# Binder replacements against a Caudoviricetes tail assembly chaperone

The target is a tail assembly chaperone from unclassified Caudoviricetes.

Target sequence: MAEKKVYTNAEINAALKKALEAKGEDYVYEQDGMGGCYYAANGEPSCIVGHVAHALDPEMFKAIEDFESDYDKSRGDNSFRNVVAGLGLPFHDDQVRALSRVQQEQDTGTPWGTAVATEWIAALGERL

Starting minibinder: NDEDFISREELEKLEELAEENPENEILRSLAEIARKFHSAGMSESELAAGREEYRRLARQLYREVNQ

Predicted complex (target, then binder):
Amino acid sequence: MAEKKVYTNAEINAALKKALEAKGEDYVYEQDGMGGCYYAANGEPSCIVGHVAHALDPEMFKAIEDFESDYDKSRGDNSFRNVVAGLGLPFHDDQVRALSRVQQEQDTGTPWGTAVATEWIAALGERL
Amino acid sequence: NDEDFISREELEKLEELAEENPENEILRSLAEIARKFHSAGMSESELAAGREEYRRLARQLYREVNQ
């Protein structure tokens, strides 16, 4: 049975950088405190974690999109921890925590550059 | 724990980074702020202000290292 290799923090950080390049570091997610994150909209990545997933693996992104739209699977819980658990995605627990916190900051109106930077230095294990 | 803005494990990592990079004043400031989050006696207002300062400095460091 083939095993999917768990993502490295370097891969996660590169994907976060691509997400920032896509929308700009000053971008504030358009769900300005009124709703939750959507990983996908119209087949395209929407929230920052959707962008990360798409950059890492477009097939994984598609699976996340399907999970998010299927109430029988998601049970209305689209938290990244639930998505990872429900789909068996190859993230370490520390990566799930960091990406969940980036998502939470996004959802409360934090610009994406600030959200990424906040989690990058302490949580994602990179050395300078 | 998962609910902290900066966990104790994250604080330990930040302290190591600051020790390894003593010339980096932003990293030292980040560590100092994070240490305060784990100190007794901070009001909600002080915690909120500290989180905002931490965010601003983290973004500055990110730009300096990743540009």

All structures and binding effects here are model predictions, so experiments could tell a different story.

## Round 1: F to Y at position 5, R to Q at position 59

Binder F5, in a loop, rests on target T118 and makes a backbone hydrogen bond to target R101. Binder R59, in helix 3, forms salt bridges with target E25 and D26, lies against G113 and hydrogen-bonds to T114.

Predicted affinity falls sharply, and the variant cannot be placed reliably on the target. Neutral glutamine cannot form those salt bridges, which is a plausible cause, though the two replacements are not separated.

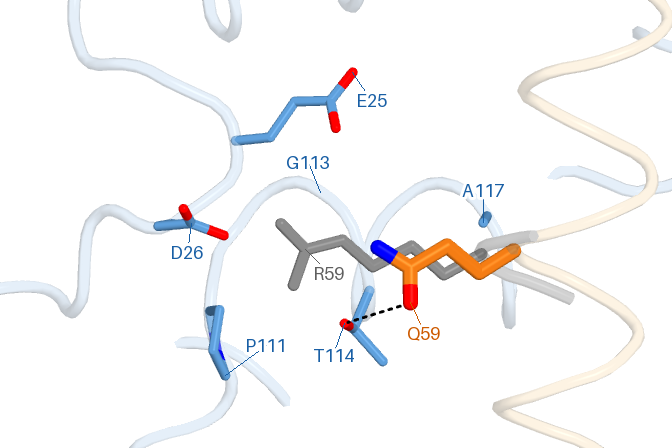
R to Q at position 59 near target E25, D26 and T114, with the old side chain gray, the new one orange and target residues blue. These views use one predicted model apiece and draw its polar contacts as dashes; the text follows the consensus of the predictions, so the two can differ.

## Round 2: I to K at position 6

Binder I6 is a loop residue with no consistent target contact. With lysine, predicted binding is much weaker.

K6 forms a salt bridge with target E119 and hydrogen-bonds to the target T118 backbone, but also approaches target R101. Repulsion there may outweigh the new bonds, and some packing disappears elsewhere, including binder Y62 against target W120.

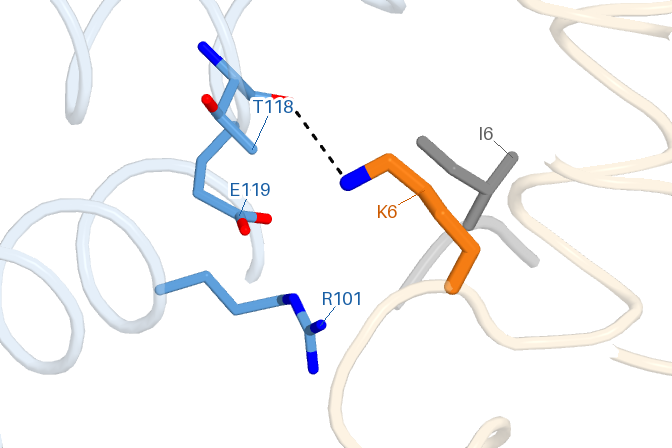
I to K at position 6, beside target R101, T118 and E119.

## Round 3: R to E at position 59

Binder R59, the partner of target E25 and D26, now changes alone. The variant ranks far lower than the baseline.

No dependable binding geometry emerges. Glutamate would face two acidic residues, probably turning attraction into repulsion.

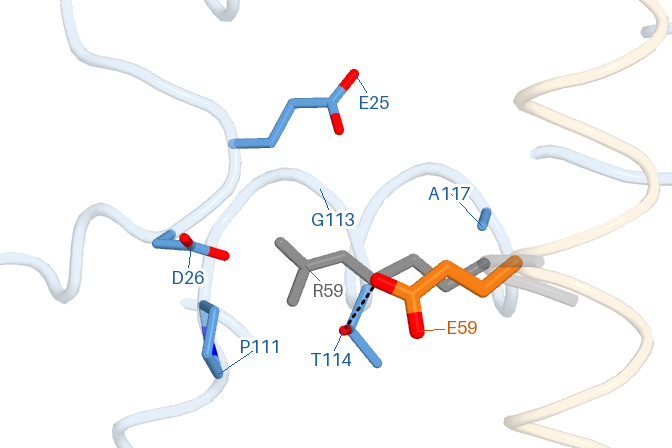
R to E at position 59, with target E25, D26 and T114.

## Round 4: E to D at position 20, L to F at position 27, R to M at position 63

Binder E20 in helix 1 has no regular target partner, L27 in helix 2 touches target L128, and R63 in helix 3 pairs with target E25. Computed binding goes down.

Neither D20 nor F27 holds a target contact, while M63 lies against target E25 without a charge to offer. The lost salt bridge, the lost leucine packing or both could be responsible.

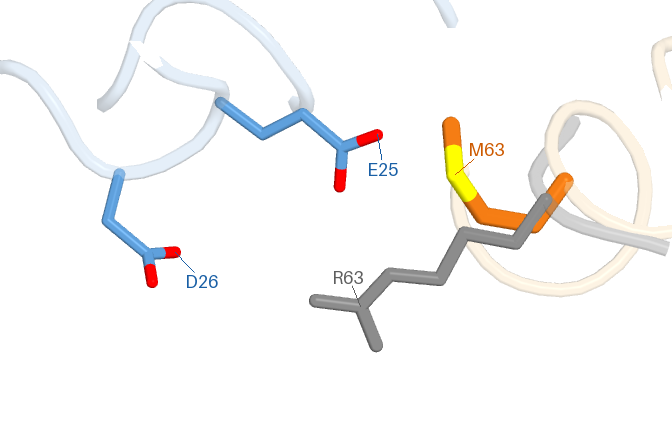
R to M at position 63, near target E25 and D26.

## Round 5: E to D at position 16, N to Y at position 21, L to F at position 61

Binder E16 in helix 1 makes no lasting contact, loop residue N21 grazes target L128, and L61 in helix 3 sits on target I121. The predicted effect is negative.

D16 stays unengaged, binder Y21 and L17 settle against target L128, and F61 reaches target W120, I121 and L128. This broader hydrophobic packing does not explain the decline.

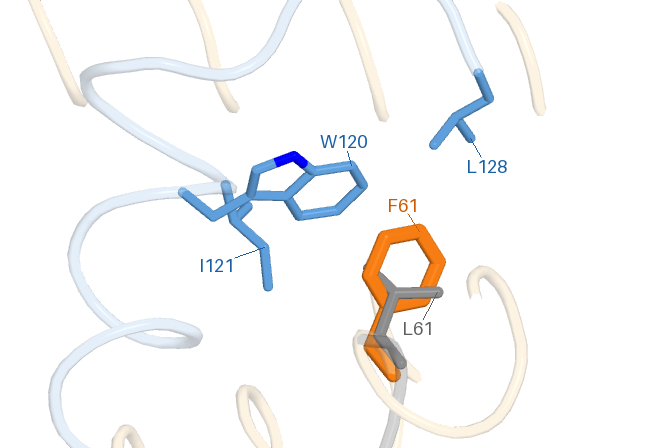
L to F at position 61, among target W120, I121 and L128.

## Round 6: F to E at position 5

Binder F5 contacts target T118 and has a backbone hydrogen bond to target R101. Its replacement alone sends computed binding steeply down.

E5 keeps the hydrogen bond but loses the T118 packing. Exchanging a large hydrophobic ring for a charge may unsettle the loop against the target.

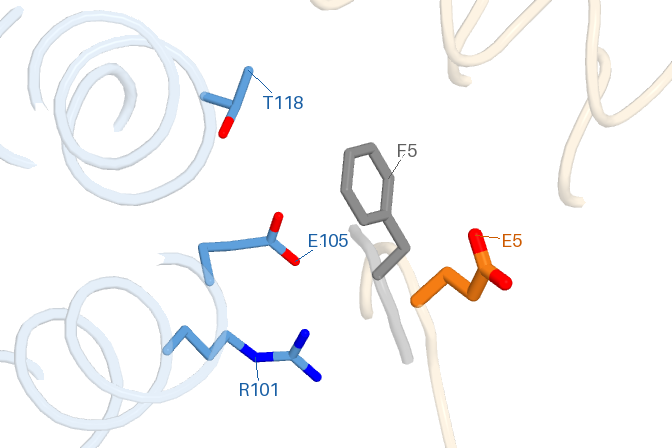
F to E at position 5, with target R101, E105 and T118.

## Round 7: E to D at position 16, R to E at position 59, Y to R at position 62

Binder E16 lacks a steady partner, R59 bridges to target E25 and D26, and Y62 in helix 3 nestles among target L20, V116, A117 and W120. Predicted binding is far weaker.

The bound arrangement is too uncertain to read contacts from. E59 causes a large drop by itself in round 3, so any added cost of putting arginine into a hydrophobic patch cannot be judged.

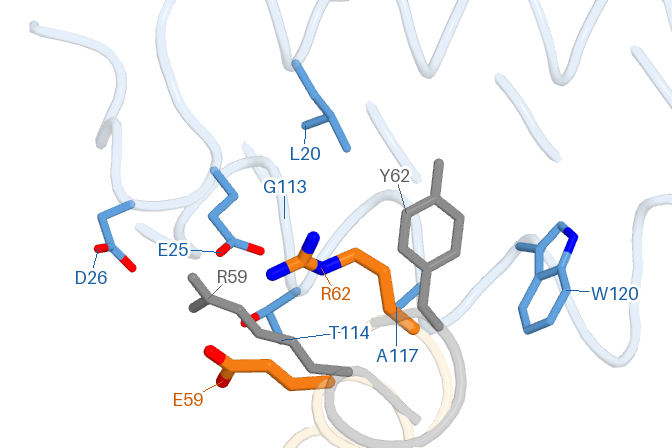
Y to R at position 62 and R to E at position 59, overlaid on the baseline pose with target L20, E25, D26 and W120.

## Round 8: Y to W at position 62

This time binder Y62, lying against target L20, V116, A117 and W120, is the only residue replaced. Predicted affinity rises, and the variant becomes the baseline.

W62 keeps those neighbors and adds target N13, K17 and L124. The larger indole ring probably fills this mostly hydrophobic site between target helices more completely.

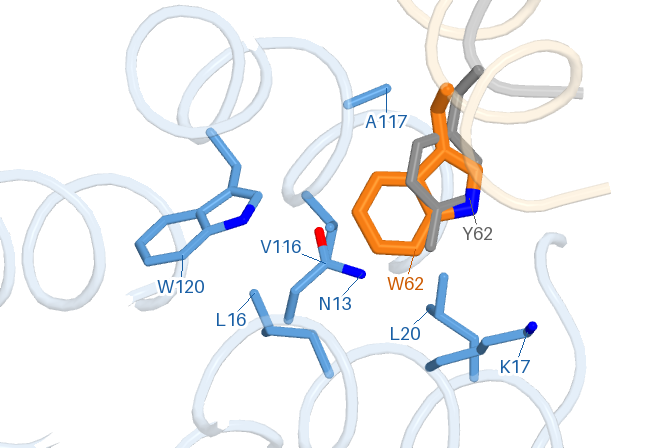
Y to W at position 62, among target N13, K17, L20, V116, A117 and W120.

## Round 9: L to M at position 17, G to A at position 50

Binder L17 in helix 1 now touches target I121 and L128, while G50 in helix 3 has no stable contact. The pair ranks higher, so both replacements carry forward.

M17 lies against target A122 instead, and binder N66 gains a hydrogen bond to target R127. A50 has no target partner. Flexible methionine may fit better, or alanine may steady the helix, but neither is tested alone.

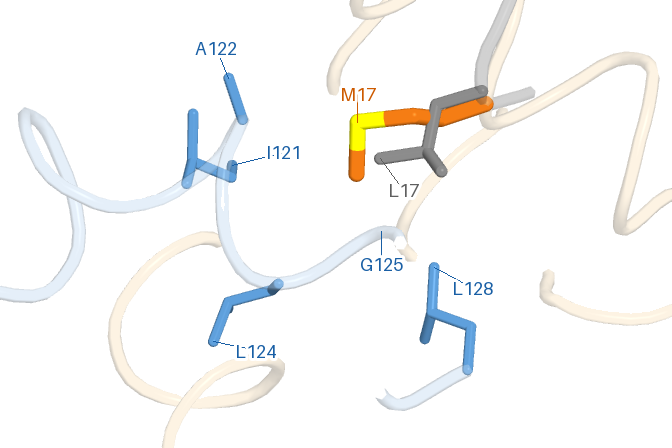
L to M at position 17, near target I121, A122, L124 and L128.

## Round 10: F to Y at position 5, L to V at position 14, A to W at position 58

In this baseline, binder F5 has no persistent contact, L14 in helix 1 brushes target I121, and A58 in helix 3 sits against target A117 and T118. The predicted effect is strongly negative.

Y5 and V14 do not engage the target. W58 adds target I121, but binder E10, K13 and Y54 lose contacts with target R101, A122 and T118, respectively. Tryptophan may wedge the surfaces apart, though Y5 also appears in round 1 and could contribute.

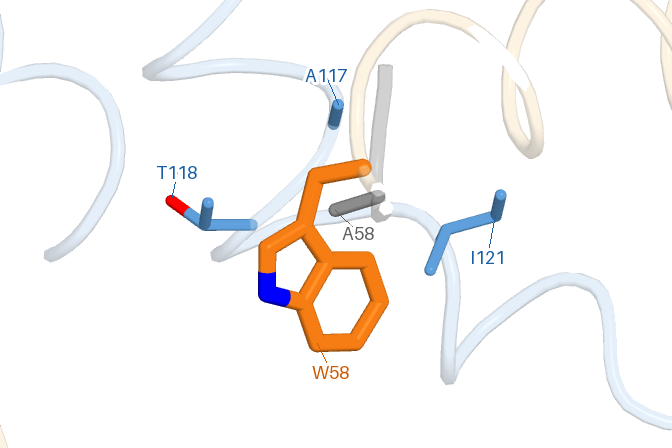
A to W at position 58, with target A117, T118 and I121.

## Round 11: K to P at position 13, L to V at position 30, R to H at position 55

Binder K13 in helix 1 rests on target A122, and L30 in helix 2 skims target I121. Binder R55 in helix 3 forms a salt bridge with target E105 and lies along T114 and T118. Predicted affinity falls.

P13 and V30 make only glancing contact, and H55 retains just target T114. The missing salt bridge and proline's tendency to disrupt helices are both reasonable explanations.

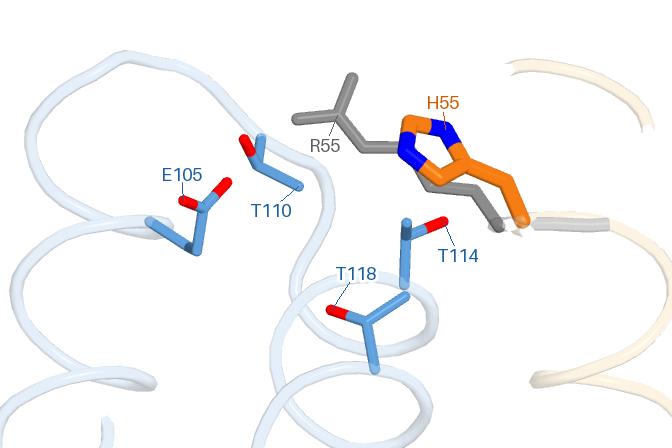
R to H at position 55, beside target E105, T114 and T118.

## Round 12: E to H at position 9, V to I at position 65

Binder E9 in helix 1 has no consistent partner here, and V65 in helix 3 touches target R127. Together the replacements rank lower.

H9 touches and hydrogen-bonds to target R97, I65 shifts to target L128, and binder K13 gains a salt bridge with target D94. These contacts leave the loss unexplained.

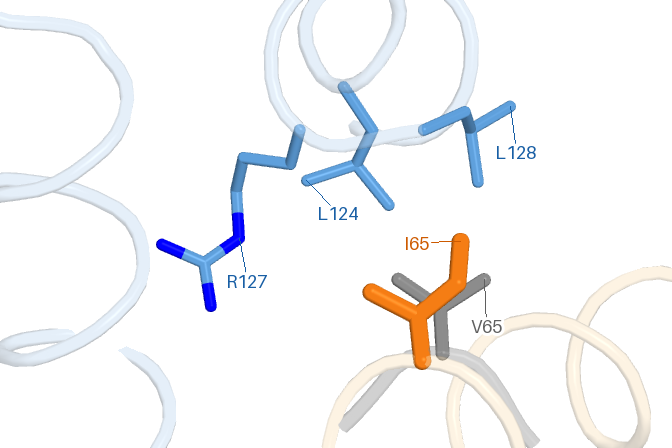
V to I at position 65, near target L124, R127 and L128.

## Round 13: S to T at position 7, E to Q at position 10, A to L at position 31

Binder S7 in the loop and A31 in helix 2 lack regular contacts. Binder E10 in helix 1 pairs with target R101 but sits close to acidic target E119. Computed binding goes up, and all three replacements join the baseline.

Q10 hydrogen-bonds to target E119, T7 leans on target R101, and L31 remains unengaged. Relieving repulsion may be worth more than the surrendered salt bridge, although the gain belongs to the whole set.

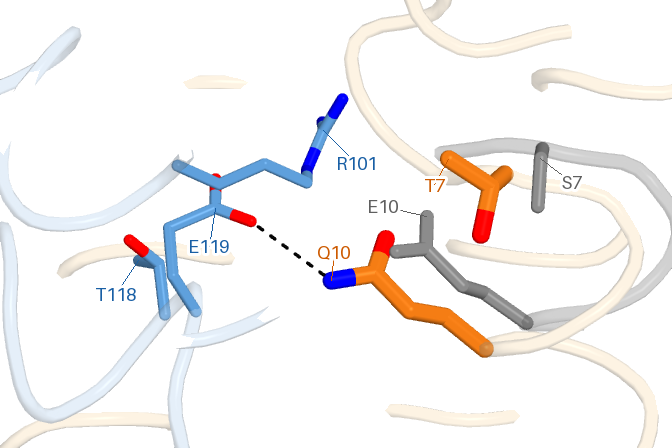
E to Q at position 10 and S to T at position 7, with target R101, T118 and E119.

## Round 14: F to Y at position 37, E to A at position 52, V to I at position 65

Binder F37 in helix 2 and E52 in helix 3 have no steady partners, while V65 now touches target R127 and L128. Predicted binding is about the same, and the baseline stays.

Y37 and A52 gain no contacts. I65 adds target L124 while binder L61 loses it, so the packing may simply be redistributed.

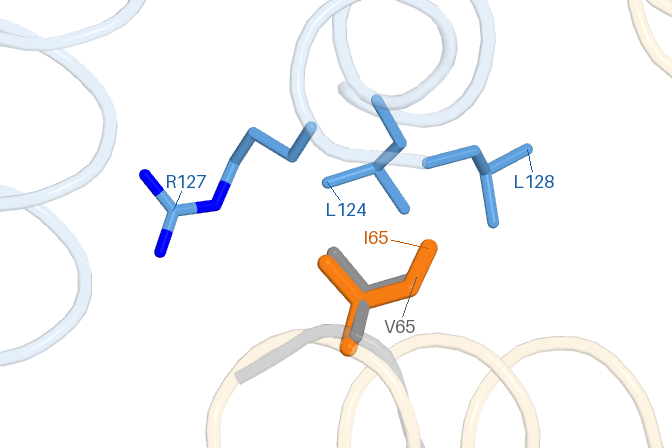
V to I at position 65, with target L124, R127 and L128.

## Round 15: D to E at position 4

Binder loop residue D4 makes a backbone hydrogen bond to target R101. Computed binding is essentially unchanged, so the baseline keeps aspartate.

E4 makes the same bond, which probably depends little on side-chain length.

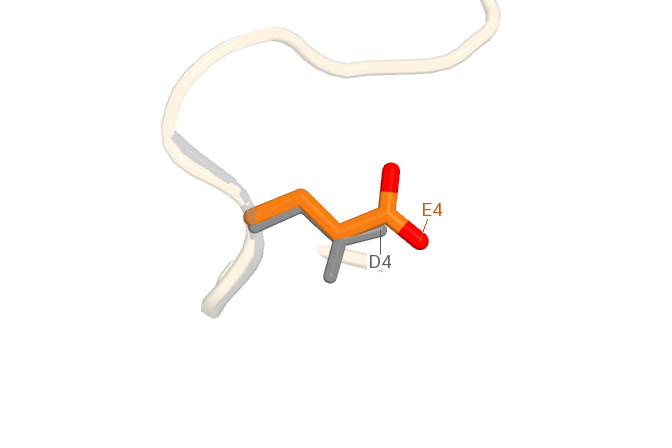
D to E at position 4, with no target residue near enough to be drawn.

## Round 16: E to G at position 9, L to F at position 14, R to E at position 59

Binder E9 now pairs with target R97 near target D94, L14 contacts target I121, and R59 still bridges to target E25 and D26. Predicted affinity falls a long way.

F14 stays on target I121 and E59 still hydrogen-bonds to target T114, but the salt bridges from binder positions 9 and 59 vanish. Round 3 points to the charge reversal, and glycine may also loosen helix 1.

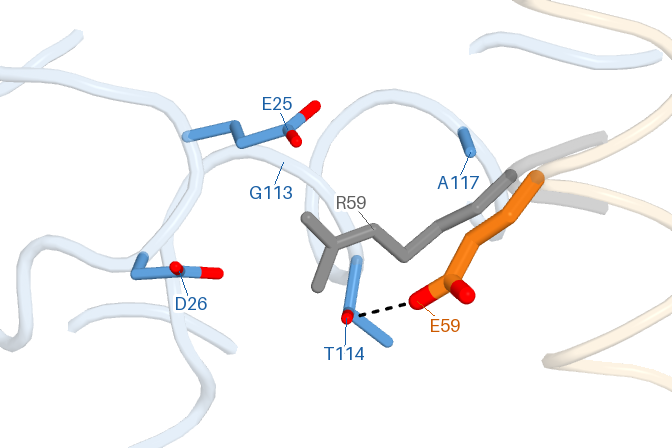
R to E at position 59, among target E25, D26, G113, T114 and A117.

## The resulting design and what the target wants

The best design comes from round 13, with predicted binding far stronger than at the start. It carries T7, Q10, M17, L31, A50 and W62.

Final sequence: NDEDFITREQLEKLEEMAEENPENEILRSLLEIARKFHSAGMSESELAAAREEYRRLARQLWREVNQ

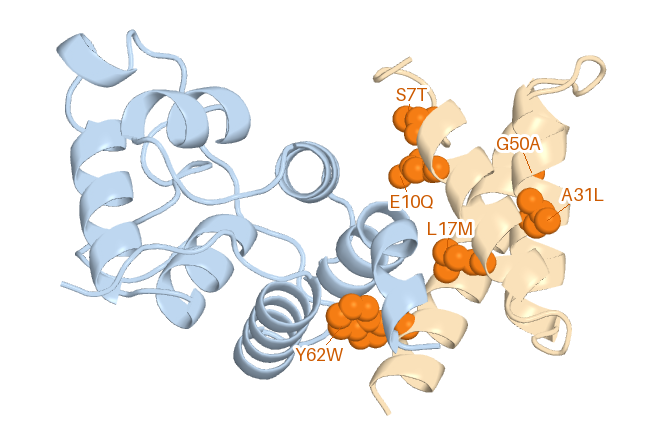
The final complex, with the target pale blue, the binder pale orange and side chains that differ from the start as orange spheres.

The predictions favor an interface built around binder helix 3. The clearest preferences are arginine at 59, facing target E25 and D26, and tryptophan at 62, against target L20, V116, A117 and L124. Combined replacements give weaker support for keeping R55 and R63 opposite target E105 and E25, a small residue at 58, and leucine at 61. Isoleucine shows no predicted advantage over valine at 65.

Elsewhere, the predictions favor neutral, polar Q10 beside target E119, T7 against target R101, and flexible, hydrophobic M17 by target A122, though each arrives with other replacements. They argue against glutamate at binder positions 5 and 59 and lysine at 6, and more tentatively against proline or glycine within helix 1. Extra contacts alone do not reliably raise predicted affinity: each side chain's size and charge also need to suit its neighbors.